# Side-chain swaps in a nanobody against PBCV-specific basic adaptor domain-containing protein

The target was PBCV-specific basic adaptor domain-containing protein: MGQRIGKEKIDREEGYLYFVGKDGYVWAAPMKHKTGGRKKKVGNEKIMKERGYMYYLDKGGYVAKAKMKNA

The starting nanobody, numbered sequentially along its chain: QVQLVESGGGLVQAGGSLRLSCAASGRTSSINNMGWFRRAPGKEREFVATIVWSVGITFYTDSVKGRFTISRDHAKNTVSLQMNSLRPEDTAVYYCAASSSPTVVFVADEYDYWGQGTRVTVSA

Co-folded model of the target and the binder:
């Protein structure tokens, strides 16, 4: 349902959850079962966020955006 | 399988507060983030808030920022939504949802587990 906008492909590492941080970069946080892991910035592409959208890493490893209904 | 049970809904006047809770049980080790969606009468479910289970990072839709706070309790496998400064536009059935996706997601179709919903009515 989202629109792919990112140009950088992020390859996921097992045991980490991916998100687009407030800084516009893709980050990875350790999943519940991943002991010893630390949150880390994994992307080099800075996404310029727009009001009314939420940003995420799609299944192909690219940043996409989804429109929020009450922008 | 994961089961989600919401509580805390009700009727409140505008300006008031409610706190929703959602307890997760079953195979909860696969849950990466938990959060809340809502559905107003005649509308589709919309994203409200989610929290990354392992590190506590939160995400909110714009219309609730500054008024709603999502939090988690590791020991009880629960998330809570503290809803302050409620408005009639917040009236909806609120659903707890959990995702095992390796990314934080914001659309209902990407969430794997759902509660039955708890009704929140905000009167003018």
């Amino acid at each position: 349902m989202g629109q792919r906008i990112g140009k950088e492909k992020i390859d996921r590492e097992e045991g980490y959850l991916y998100f687009v941080g407030k800084d516009g970069y893709v980050w990875a946080a350790p999943m519940k079962h991943k002991t010893g892991g630390r949150k880390k910035k994994v992307g080099n592409e800075k996404i310029m966020k727009e009001r009314g959208y939420m940003y995420y890493l799609d299944k192909g490893g690219y940043v996409a955006k989804a429109k929020m209904k009450n922008a | 399988q994961v089961q989600l049970v919401e509580s805390g809904g009700g009727l409140v006047q505008a300006g008031g507060s409610l706190r929703l809770s959602c307890a997760a049980s079953g195979r909860t080790s696969s849950i990466n983030n938990m959060g809340w969606f809502r559905r107003a009468p005649g509308k589709e479910r919309e994203f409200v808030a989610t929290i990354v289970w392992s590190v506590g990072i939160t995400f909110y839709t714009d219309s609730v920022k500054g008024r709603f706070t999502i939090s988690r309790d590791h020991a009880k496998n629960t998330v809570s939504l503290q809803m302050n400064s409620l408005r009639p536009e917040d009236t909806a059935v609120y659903y707890c949802a959990a995702s095992s996706s390796p990314t934080v997601v914001f659309v209902a179709d990407e969430y794997d587990y759902w509660g039955q919903g708890t009704r929140v009515t905000v009167s003018a």

All structures and effects described here were predicted by computer, and none was measured.

## F to V at position 106

Swapping F for V at position 106 in CDR3 was predicted to destabilize the complex relative to the starting nanobody, which served as the reference. The ring had rested against target M54 and Y56. Valine probably lacked that reach, though the variant could not be placed reliably.

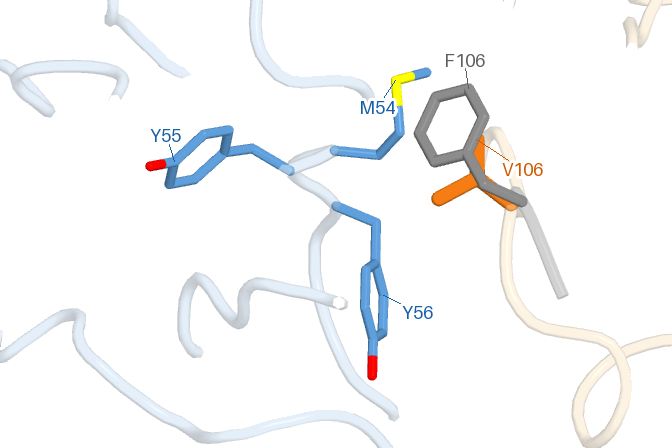
F to V at position 106, with the old side chain gray, the new one orange, and target M54, Y55 and Y56 blue. Each close-up shows one of several predicted models, with close polar atoms joined by dashes; the discussion ignores those that don't recur across predictions.

## T to M at position 103

T to M at position 103 was also predicted to destabilize the complex. This CDR3 threonine had hydrogen-bonded to the backbone of target Y18 and L57. Methionine has no hydroxyl to make those bonds, which may explain why no clear binding mode emerged.

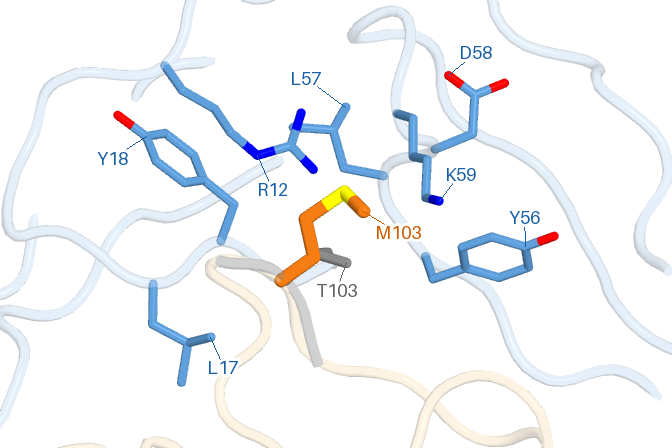
T to M at position 103, overlaid on the reference pose near target R12, Y18 and L57.

## N to S at position 32, S to T at position 54

Together, N to S at position 32 and S to T at position 54 were predicted to stabilize the complex, and this design became the reference. In CDR1, S32 kept contact with target L17 but lost M31. In CDR2, T54 retained the hydrogen bond to the target's P30 backbone and added packing against P30, M31 and K32. Target K39 also changed partners, from binder I57 to V55. Threonine's extra methyl group plausibly helped, but neither swap was tested alone.

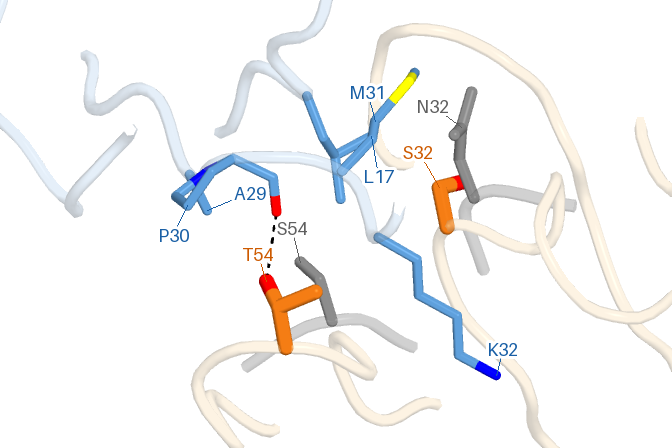
N to S at position 32 and S to T at position 54, beside target L17, P30, M31 and K32.

## S to R at position 29, S to M at position 32

A large predicted destabilization followed S to R at position 29 with S to M at position 32. Binder S29 had grazed target K32 and H33, while S32 met L17. The new geometry was uncertain, but arginine may have repelled target K32, or methionine may have crowded L17.

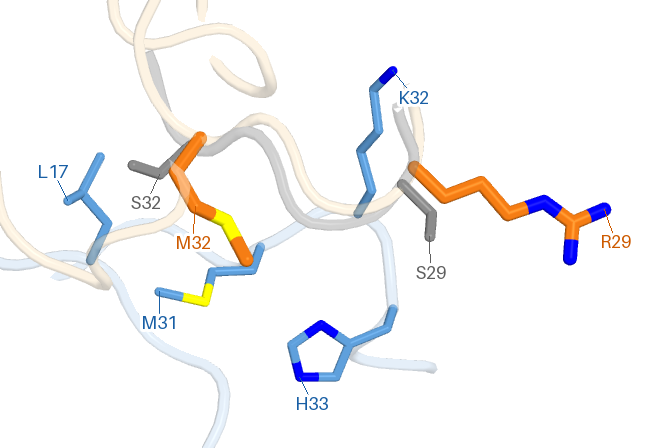
S to R at position 29 and S to M at position 32, overlaid on the reference pose near target L17, M31, K32 and H33.

## S to E at position 29, I to G at position 57

Combining S to E at position 29 with I to G at position 57 was predicted to destabilize the complex strongly. Glutamate might seem suited to nearby target K32, but there was no dependable structure to show a pairing. Glycine removed the CDR2 side chain that had covered target F19.

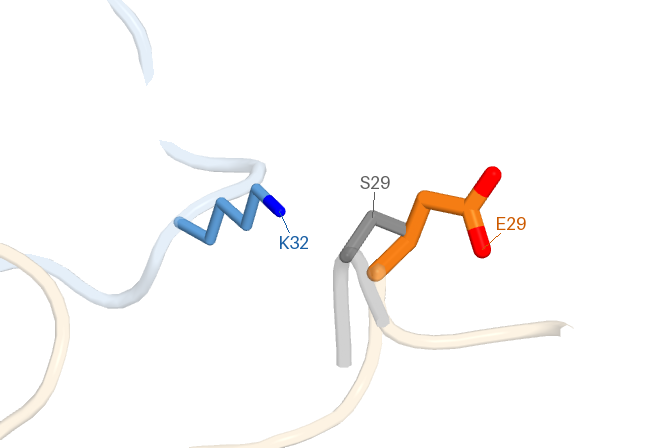
S to E at position 29, beside target K32.

## I to P at position 57

On its own, I to P at position 57 was predicted to destabilize the complex. The variant's placement was unclear. Proline restricts the backbone and probably could not reproduce isoleucine's packing against target F19.

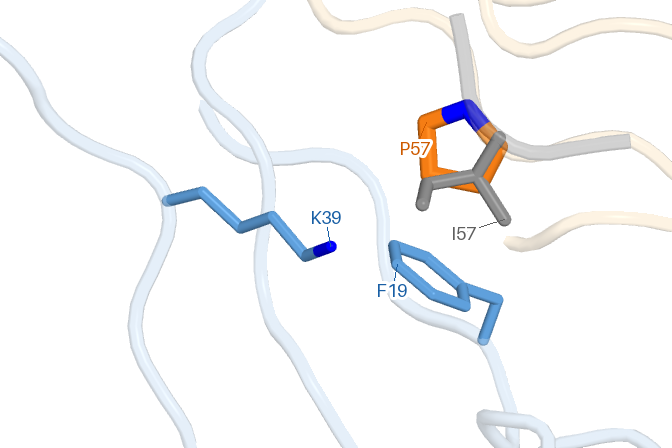
I to P at position 57, with target F19 and K39.

## T to Q at position 28, S to L at position 101

The complex was predicted to lose stability with T to Q at position 28 and S to L at position 101. Binder T28 had no lasting target contact, and S101 only brushed target L17 and M31. With no reliable structure for the variant, these sparse contacts did not explain the loss.

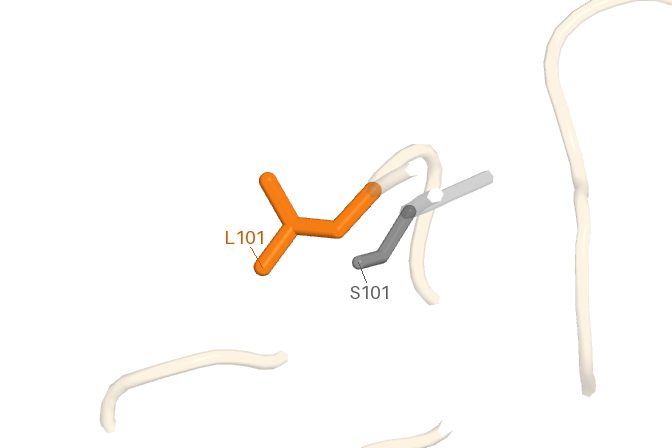
S to L at position 101, with no target residue close enough to draw.

## P to L at position 102

Replacing P with L at position 102 was predicted to destabilize the complex severely. The backbone of P102 had hydrogen-bonded to that of target Y18. Proline's rigid ring may have shaped CDR3 for this pairing, and the leucine variant found no convincing fit.

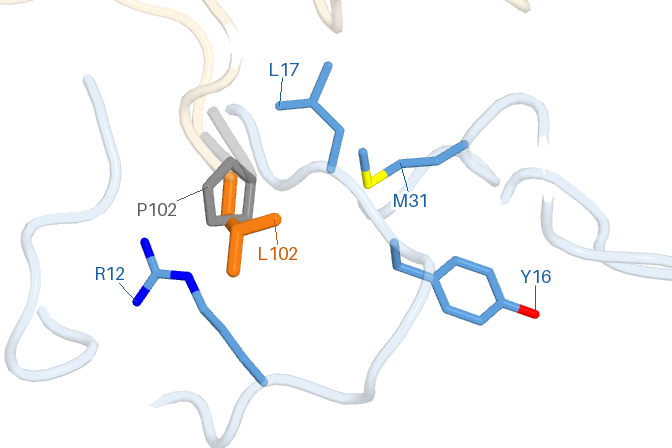
P to L at position 102, near target R12, Y16, L17 and M31.

## F to W at position 59, T to S at position 103

F to W at position 59, paired with T to S at position 103, was predicted to destabilize the complex. Binder W59 still lay against target F19. S103 kept the hydrogen bond to the target's L57 backbone but traded the one to Y18 for one to R12, and binder V55 lost target K39. Threonine may orient the hydroxyl better, although the bulkier tryptophan could also have contributed.

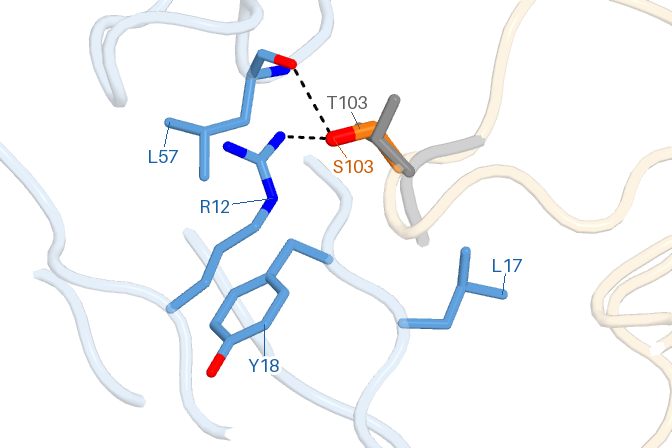
T to S at position 103, with target R12, L17, Y18 and L57.

## S to N at position 32, V to L at position 107

S to N at position 32, paired with V to L at position 107, was predicted to stabilize the complex greatly, and both swaps entered the reference. The restored N32 reached target M31 as well as L17. In CDR3, V107 had lacked a steady partner, whereas the longer leucine met target M1 and A66. Target K39 returned from binder V55 to I57. Broader packing was a likely reason for the gain, though each swap's share was unknown.

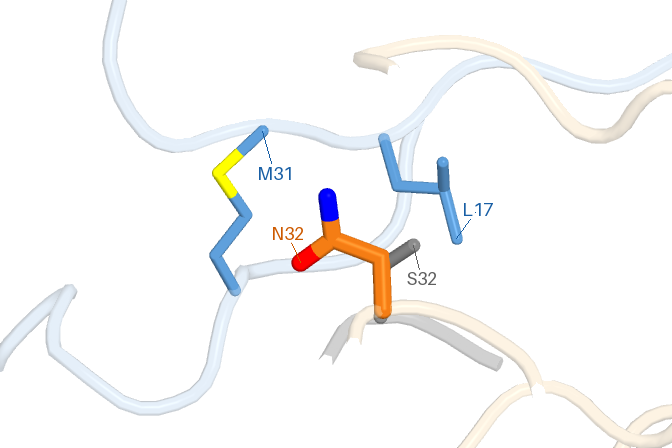
S to N at position 32, beside target L17 and M31.

## N to I at position 32, T to G at position 54

Predicted stability fell sharply with N to I at position 32 and T to G at position 54. Glycine could supply neither threonine's hydrogen bond to target P30 nor its packing against M31 and K32. Branched isoleucine may also have fitted poorly beside target L17 and M31, but the arrangement was unresolved.

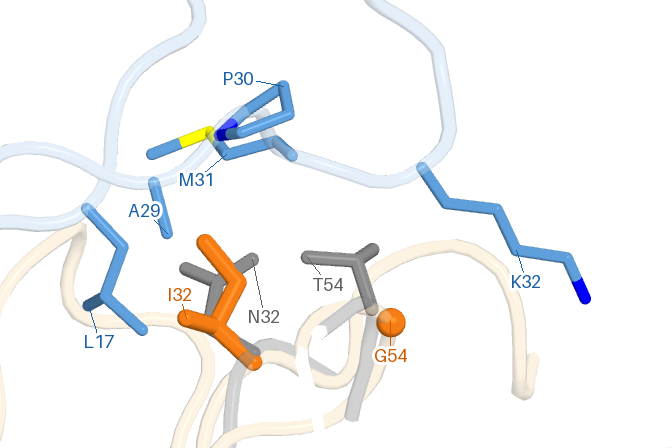
N to I at position 32 and T to G at position 54, overlaid on the reference pose near target L17, P30, M31 and K32.

## T to S at position 54, S to A at position 101

T to S at position 54 and S to A at position 101 were together predicted to destabilize the complex substantially. Binder S54 kept the hydrogen bond to target P30 and the contact with M31, but lost K32. A101, like the serine before it, only skimmed target L17. This again suggested a role for threonine's methyl group, though so small a contact change did not fully explain so large a loss.

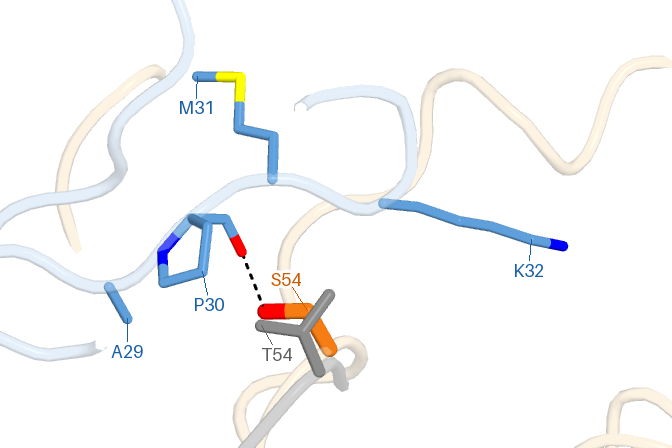
T to S at position 54, with target A29, P30, M31 and K32.

## P to A at position 102, F to M at position 106

Swapping P to A at position 102 and F to M at position 106 was predicted to destabilize the complex heavily. The proline had touched target R12 and paired with the Y18 backbone, while the phenylalanine had covered target M54 and Y56. Both replacements were more flexible, perhaps explaining why the design had no well-defined placement.

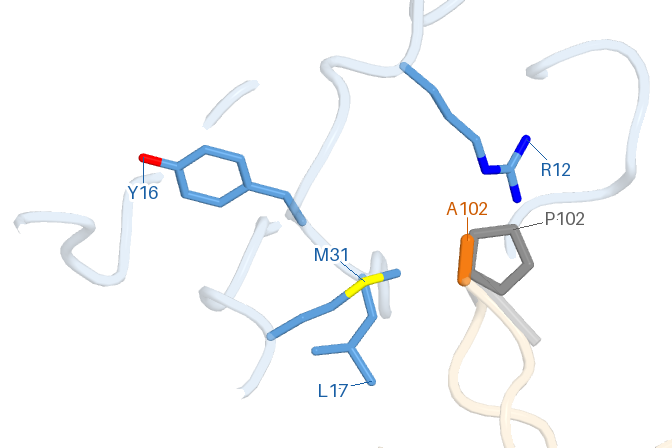
P to A at position 102, near target R12, Y16, L17 and M31.

## E to Q at position 110

The single swap E to Q at position 110 was predicted to stabilize the complex and was carried into the reference. This CDR3 glutamate had made no persistent target contact, and glutamine only lightly touched target Y56. Removing the negative charge may have helped the loop settle, but the contacts offered little explanation.

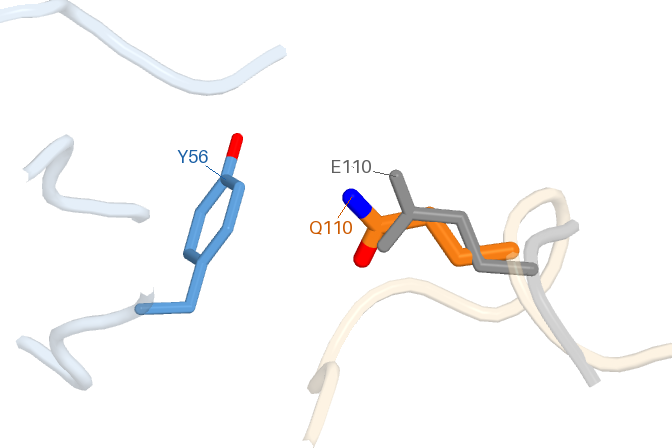
E to Q at position 110, beside target Y56.

## T to R at position 54, F to K at position 106

T to R at position 54 with F to K at position 106 brought a large predicted destabilization. No trustworthy structure resulted. Arginine would put positive charge where threonine had fitted against target P30, M31 and K32, and lysine would replace the ring against target M54 and Y56 with a charged chain.

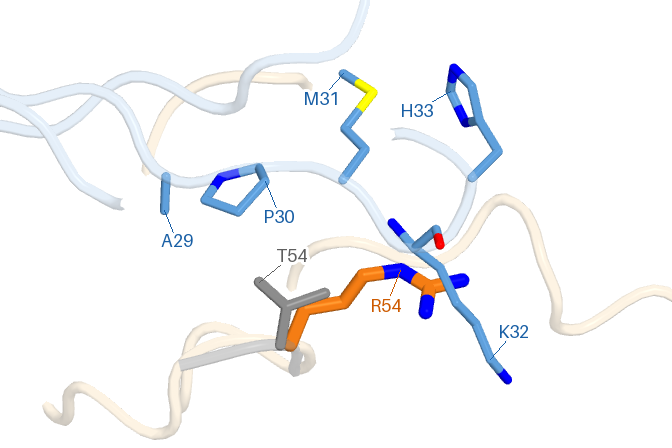
T to R at position 54, overlaid on the reference pose near target P30, M31, K32 and H33.

## V to F at position 52, V to L at position 104

V to F at position 52 and V to L at position 104 were jointly predicted to destabilize the complex strongly. Both valines had contacted target L17, and V104 also met F19 and paired with the Y18 backbone. Larger side chains may have overfilled this shared space, although their positions were uncertain.

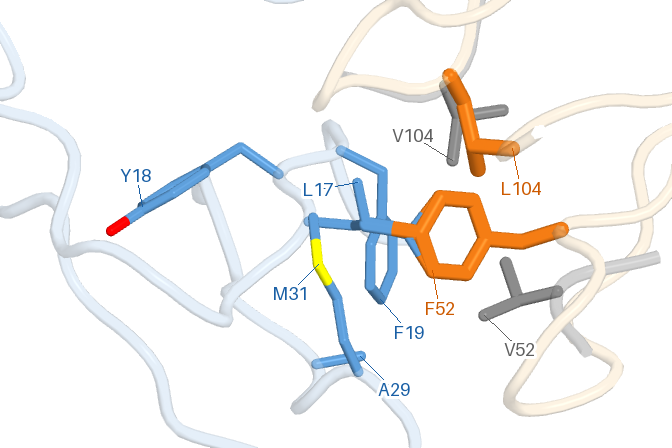
V to F at position 52 and V to L at position 104, around target L17, Y18 and F19.

## The final design

The best design carried S to T at position 54, V to L at position 107 and E to Q at position 110. Its complex was confidently modelled and predicted to be far more stable than the starting one.

Final sequence: QVQLVESGGGLVQAGGSLRLSCAASGRTSSINNMGWFRRAPGKEREFVATIVWTVGITFYTDSVKGRFTISRDHAKNTVSLQMNSLRPEDTAVYYCAASSSPTVVFLADQYDYWGQGTRVTVSA

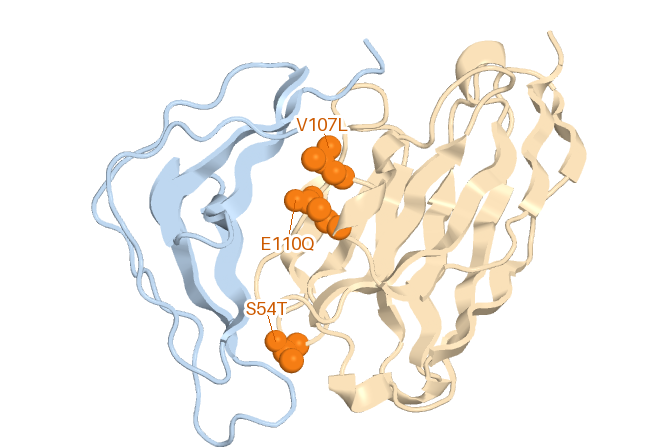
The whole final complex, with the target pale blue, the binder pale orange, and side chains that differ from the start as orange spheres.

## What this target wants from a binder

The predictions favored a CDR3 that hydrogen-bonded to the target's strand backbone at Y18 and L57, using rigid P102, hydroxyl-bearing T103 and compact V104. Alongside these, they favored aromatic F106 against target M54 and Y56, with L107 reaching M1 and A66 and neutral glutamine at binder position 110.

In the other loops, the preferred design placed N32 and small, hydrophobic V52 against target L17, and nonpolar I57 and F59 against target F19. T54 combined a hydrogen bond with packing along the target loop from P30 to K32. Framework E44 formed a salt bridge with target K69, and E46 a hydrogen bond with N70, but neither was varied.

The predictions disfavored losing the rings at binder positions 102 and 106, losing the hydroxyl at 103, or placing proline at 57. Paired swaps also argued, less directly, against enlarging 52 and 104, putting bulky nonpolar residues at 32, adding charge at 29, or replacing threonine at 54.